# Interface mutations in a minibinder against a Bacillales hydrolase

The binder covered a surface of a hydrolase from Bacillales made up mainly of strands and their adjoining loops. On this patch, hydrophobic valine, isoleucine and phenylalanine side chains lay among asparagine, glutamine and threonine side chains able to form hydrogen bonds.

Target sequence: MKNDCNKCDKPNKHHEKDSNSCKGCICDQLRRLQVQTEVDVFLSGGNVLEDVVFINLDQNNCCAFFNDPTTEPGSTLIIDCQFIQAIRIEAD

Starting binder, 85 residues: SAEEQLAENQANLNQNLEKIEELIAPGKKPSKEEIREALKKVALVRTFIIGIRGSASKQFIRDAQARLQRLDTKAKRLKAEADAQ

The predicted pose of the binder on its target:
Amino acid sequence: MKNDCNKCDKPNKHHEKDSNSCKGCICDQLRRLQVQTEVDVFLSGGNVLEDVVFINLDQNNCCAFFNDPTTEPGSTLIIDCQFIQAIRIEAD
Amino acid sequence: SAEEQLAENQANLNQNLEKIEELIAPGKKPSKEEIREALKKVALVRTFIIGIRGSASKQFIRDAQARLQRLDTKAKRLKAEADAQ
Repeated sequence: MKNDCNKCDKPNKHHEKDSNSCKGCICDQLRRLQVQTEVDVFLSGGNVLEDVVFINLDQNNCCAFFNDPTTEPGSTLIIDCQFIQAIRIEAD
Repeated sequence: SAEEQLAENQANLNQNLEKIEELIAPGKKPSKEEIREALKKVALVRTFIIGIRGSASKQFIRDAQARLQRLDTKAKRLKAEADAQ
């Protein structure tokens, strides 16, 4: 709203809301995911973050926030949702 | 919408703070399991604060951090006492 540097793509008032949305299926799924859902996060290079808890997606910078309860104390993981390769949502 | 997501996150943050307060309420003798759960939720609330501090008001964040710090201190004291038994 305040930093409207996108005046070149602002032809209509009602269409500007989606211009800064994070793109990709993982970002879309995280946007819909219930807060505090346990997931596994698959990253490039075979790295898997197991049993992390999804907390929030910041749509301005695409940072997804997870709590990792397996460390002592529990830690915060911040991951660009556009670079997550897959998420696993456990049925149990 | 961003406003709806922020409100949902603020509500969840407060609910988790309330759960911690219930687990270690004054006069209650929480079990070791309840103390461990409280500490786990302290870490969870910390993630909420980090995740929304860019969009929530500074007053909301300051209040949440102050509540959380008091609960963290109390939960850690209870854990130390329980571990000494």

No binder was made or tested; all structures and binding effects are computed predictions.

In the starting model, two binder helices met the target. On helix 1, Q5, N9 and N16 formed hydrogen bonds to target Q59, N56 and Q36, respectively. On helix 2, L44, T47, F48 and I50 lay across a surface that included target V35, I55, F65, N67 and T76, while the backbones of A43 and G51 bonded to target N67 and N56.

Each variant was built from and compared with the working design, meaning the best sequence up to that point. Residues belong to the binder unless marked as the target's.

## G51L

The interaction made by the G51L variant was predicted to be far weaker than that of the starting design. G51, on helix 2, had formed a backbone hydrogen bond to target N56, and with leucine there the binder could not be placed reliably. Glycine lets a helix approach another surface closely, so a bulky side chain probably lacked room. Glycine was retained.

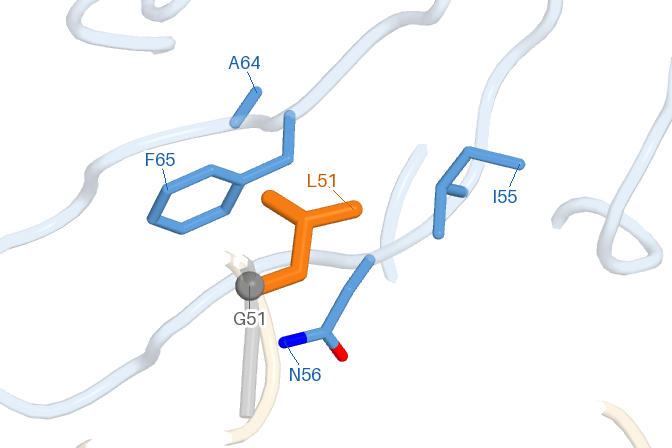
G51L laid onto the earlier design's pose near target I55, N56, A64 and F65, with the old residue in gray, the new side chain in orange and target residues in blue. The close-ups each come from a single predicted structure, whose polar contacts are dashed; only those that persist from model to model count as bonds in the text.

## N16D

The N16D mutation greatly worsened predicted binding. N16, on helix 1, had been hydrogen-bonded to target Q36, whereas the variant gave no dependable model of the complex. Aspartate is about the size of asparagine, but it is charged and its side chain cannot donate a hydrogen bond. Either difference could have spoiled the pairing, and N16 was kept.

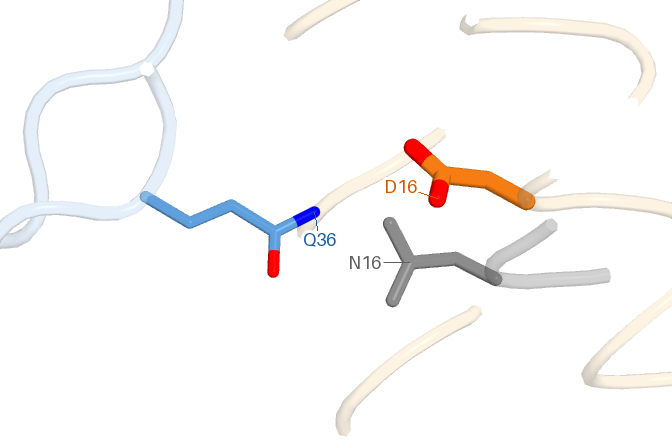
N16D beside target Q36.

## N12E

The binder bearing N12E was expected to hold the target about as well as the working design. N12, on helix 1, only grazed target V35, and glutamate made similarly marginal contact with target V35 and Q36. A flexible, charged side chain at the rim can remain in water, which may explain the tolerance. The mutation was not carried forward.

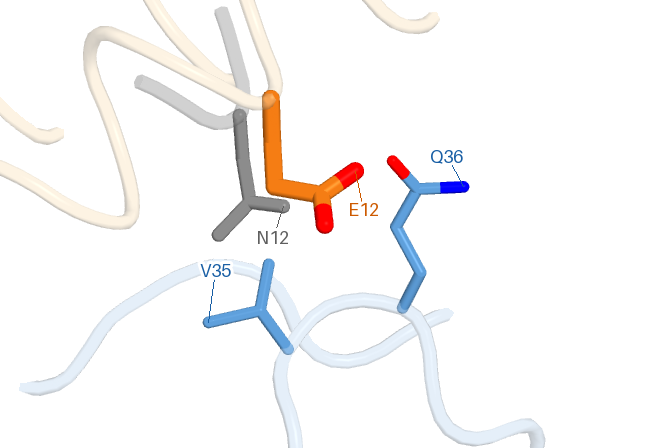
N12E with target V35 and Q36.

## G54S

The modelled interaction of the G54S variant gained strength over the working design. G54, in the loop after helix 2, had no consistent contact with the target, but serine formed a hydrogen bond to target D58. A hydroxyl is a good donor for a carboxylate, and this added bond plausibly accounted for the gain. G54S entered the working design.

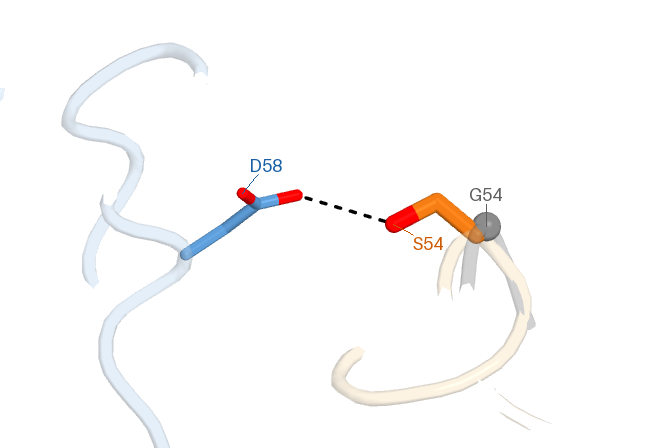
G54S beside target D58.

## E8M + I50T + S54R

Together, E8M + I50T + S54R worsened predicted binding. On helix 1, E8 had rested against target V35, while methionine found no lasting partner. On helix 2, I50 had spanned target F65 and T76, but the smaller, more polar threonine reached only the former. In the loop, arginine replaced the serine hydrogen bond to target D58 with a glancing contact, despite its complementary charge. All three positions lost contact, so the decline could not be assigned to any one, and the set was dropped.

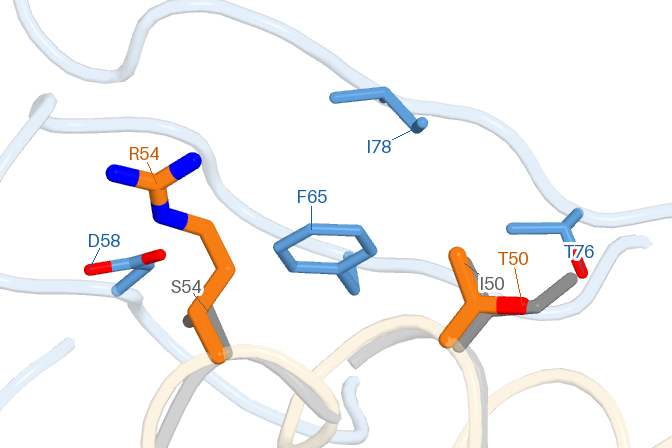
I50T + S54R with target D58, F65, T76 and I78.

## N12Y

The binder bearing N12Y was predicted to hold the target less well than the working design. In that design's model, N12 lay against target V35. Tyrosine packed against target V35 and Q36 and added a hydrogen bond to target Q34. The contacts therefore did not explain the decline, and a richer set of them was no guarantee of a better design. N12 stayed.

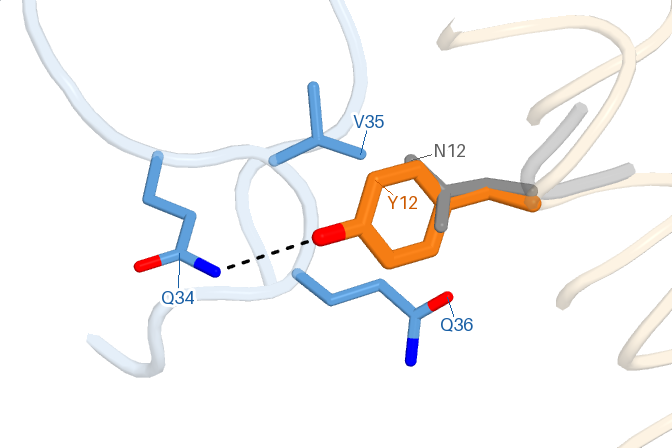
N12Y with target Q34, V35 and Q36.

## N12I + L44F + I50K

The computed interaction of the N12I + L44F + I50K variant lost much of its strength. Beforehand, N12 had contacted target V35, L44 target N67, and I50 target F65 and T76. Afterward, no bound arrangement could be trusted. Phenylalanine may have crowded the helix 2 face, and lysine may have brought an unpaired charge onto a hydrophobic contact, but the effects were not separated. None of the mutations was kept.

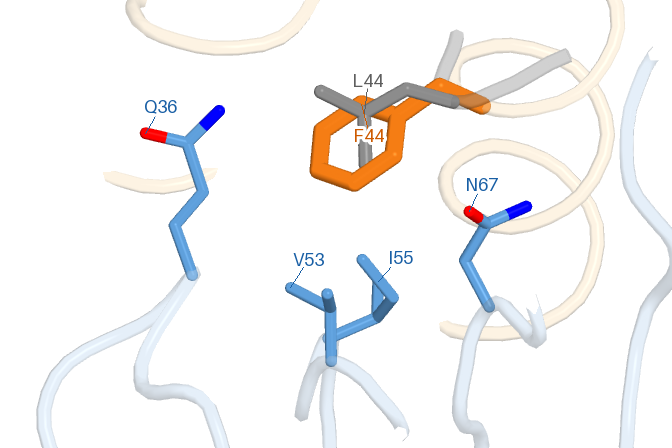
L44F with target Q36, V53, I55 and N67.

## L44R

The single mutation L44R sharply worsened predicted binding. Leucine had sat against target N67, which also bonded to binder A43 and T47, and the arginine variant had no well-defined position on the target. A long, charged side chain probably fitted poorly into this closely packed part of helix 2. Leucine was retained.

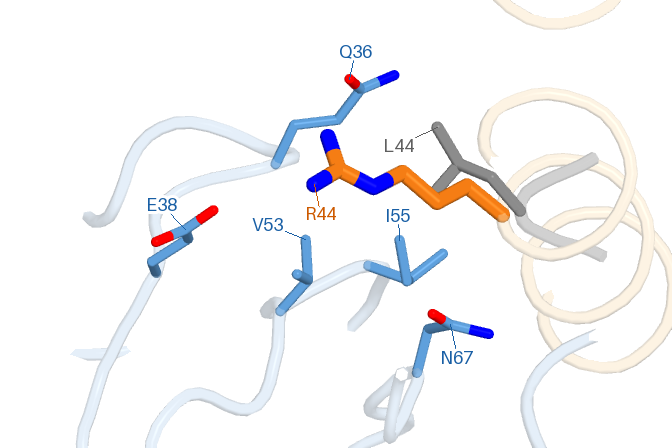
L44R among target Q36, E38, V53, I55 and N67.

## N9R

The binder bearing N9R was predicted to hold the target far better than the working design. N9, on helix 1, had been packed against target V35 and N56. Arginine kept the contact with target V35 and formed hydrogen bonds to target N56 and the backbone of target I55. Nearby, Q5 gained a bond to the backbone of target R31.

Arginine seemed suited to this site because its aliphatic stem can lie along a hydrophobic side chain while its tip donates several hydrogen bonds. N9R joined G54S in the working design.

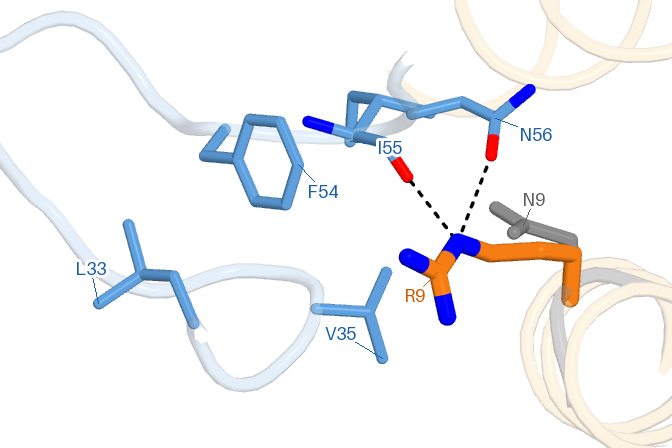
N9R with target L33, V35, F54, I55 and N56.

## Q5M

The modelled interaction of the Q5M variant roughly kept the strength of the working design. Methionine, near the start of helix 1, gave up the glutamine's hydrogen bond to the backbone of target R31 and only brushed target R31 and Q59. That bond apparently contributed little, as is common where water can substitute for a partner. The working design kept Q5 at this stage.

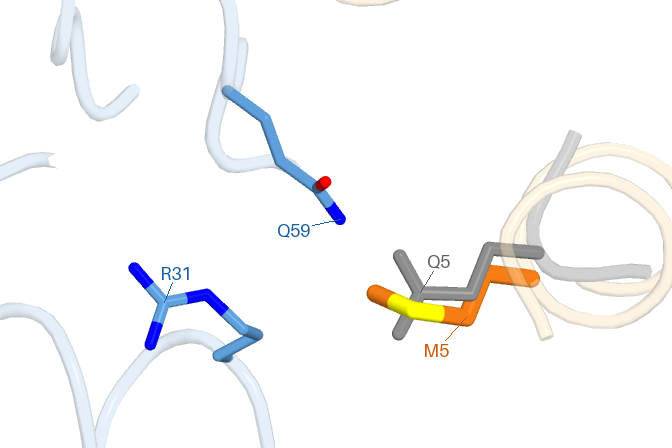
Q5M near target R31 and Q59.

## R9Y

The R9Y mutation made predicted binding much worse. Tyrosine still lay against target V35 and N56, but the hydrogen bonds to target N56 and the backbone of target I55 disappeared. Q5 also lost its bond to target R31, and E8 its packing against target V35. The result suggested that bulk alone was insufficient here and that arginine's hydrogen bonds helped seat helix 1. R9 was retained.

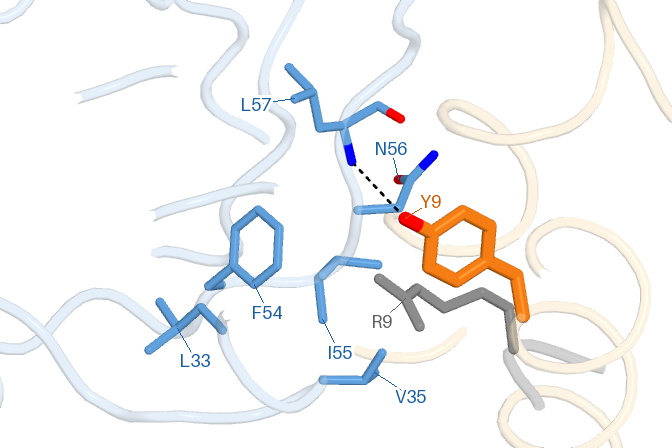
R9Y with target L33, V35, F54, I55, N56 and L57.

## T47A

The binder bearing T47A was expected to hold the target about as well as the working design. T47, on helix 2, had contacted target I55, F65, F66, N67 and T76, with hydrogen bonds to the last two. Alanine kept the packing against target I55, N67 and T76 but lost those bonds, and the backbone bond from A43 to target N67 also vanished.

These losses did not explain the neutral outcome. Alanine's preference for helices, or the absence of a hydroxyl to strip of water, may have compensated. The mutation was not adopted.

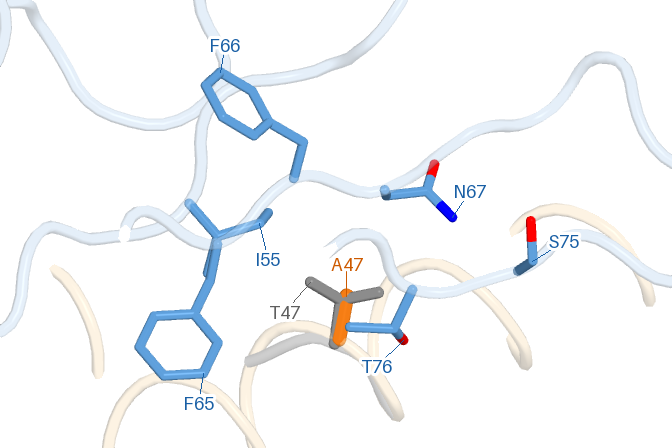
T47A among target I55, F65, F66, N67, S75 and T76.

## F48I

The interaction made by the F48I variant lost a great deal of predicted strength. The phenylalanine on helix 2 had covered target V35, Q36 and I55, whereas isoleucine reached only the last. New contacts with target Q36, a hydrogen bond from N12 and packing from L44, did not make up the difference. Since both side chains are hydrophobic, the ring's reach and flat shape probably mattered. F48 stayed.

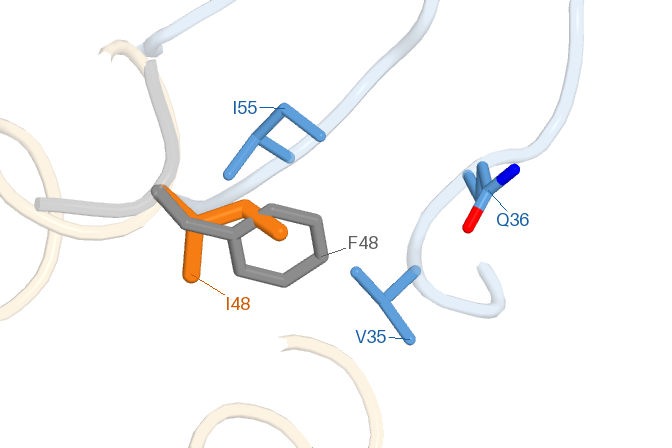
F48I with target V35, Q36 and I55.

## Q5M + N12A + K74L

The combination Q5M + N12A + K74L improved predicted binding. M5 again lacked the bond to the backbone of target R31 and merely grazed that residue. A12, like the asparagine before it, skimmed target V35 and Q36. Position 74, on helix 3, had no persistent target contact as either lysine or leucine. Elsewhere, R9 gained packing against target N56.

The mutated residues' own contacts did not explain the gain. Alanine favors helices more than asparagine does, and leucine might have steadied the fold, but neither mutation was examined alone, and Q5M by itself had been neutral. All three entered the working design.

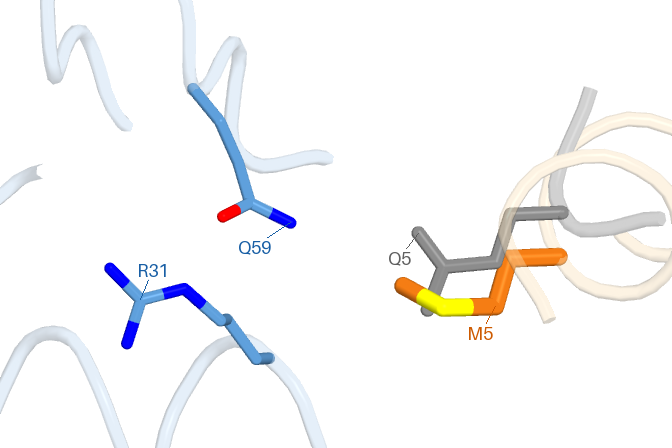
The Q5M mutation of this variant near target R31 and Q59.

## T47F

The binder bearing T47F was predicted to hold the target far less well than the working design. Threonine had fitted against target I55, F66, N67 and T76, bonding to the last two, and phenylalanine left the complex without a reliable model. Because alanine had been tolerated without those bonds, excess bulk was the likelier cause. T47 was retained.

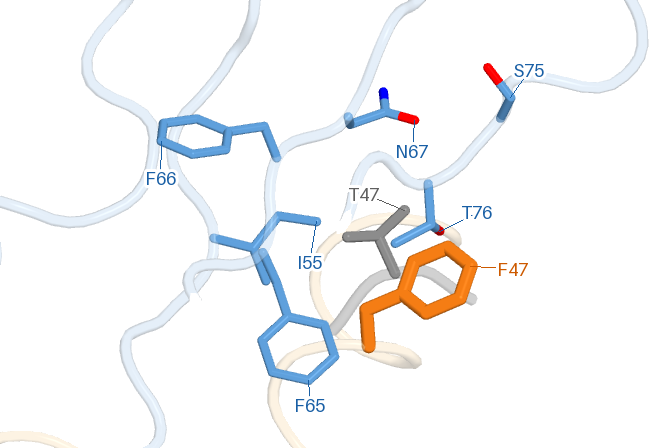
T47F among target I55, F65, F66, N67, S75 and T76.

## R36D + T47V + F48K

The computed interaction of the R36D + T47V + F48K variant was far weaker than that of the working design. Along helix 2, R36 had lightly touched target E72, T47 had packed and bonded around target N67 and T76, and F48 had covered target V35, Q36 and I55. The variant could not be positioned with confidence.

Loss of the aromatic ring was a plausible contributor, given F48I. However, aspartate could also have repelled target E72, and valine removed a hydroxyl, so no single cause was established. The set was not kept.

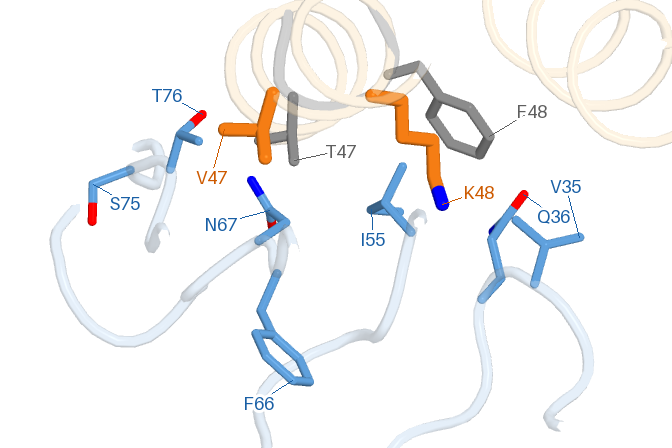
T47V + F48K laid onto the earlier design's pose, with target V35, Q36, I55, F66, N67, S75 and T76.

## Q5M + N9R + N12A + G54S + K74L

The best design overall carried Q5M + N9R + N12A + G54S + K74L. Its predicted binding was far better than that of the start, and its interface was modelled with confidence.

Final sequence: SAEEMLAERQAALNQNLEKIEELIAPGKKPSKEEIREALKKVALVRTFIIGIRSSASKQFIRDAQARLQRLDTLAKRLKAEADAQ

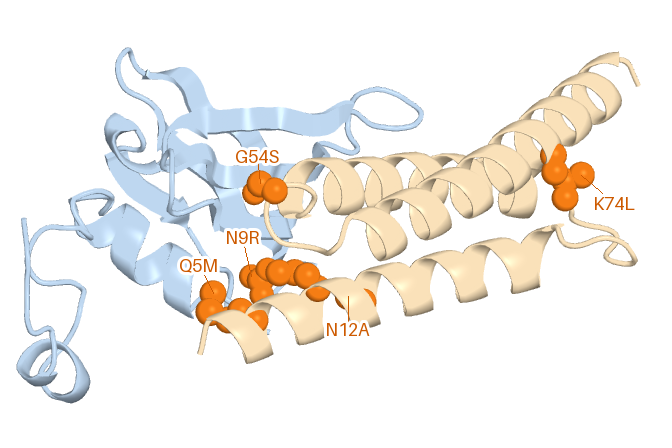
The whole final complex, with the target in pale blue, the binder in pale orange and side chains that differ from the start as orange spheres.

## What the predictions favored

On helix 1, the predictions favored arginine at position 9, lying against target V35 and bonding to target N56 and the backbone of target I55. They also favored a neutral amide at position 16, opposite target Q36. On helix 2, they favored an aromatic ring at position 48 across target V35, Q36 and I55, leucine at 44, a small threonine or alanine at 47, and glycine at 51. Isoleucine at 50 appeared to suit target F65 and T76, although it was only changed in combinations. In the following loop, serine at 54 supplied a hydrogen bond to target D58. The rim positions 5 and 12 were more permissive and held methionine and alanine in the best design.

The predictions argued against large side chains at the close approaches, such as phenylalanine at 47 or leucine at 51, and against charge in the form of aspartate at 16 or arginine at 44. They also disfavored tyrosine at 9 or 12, and a shorter aliphatic side chain in place of the ring at 48.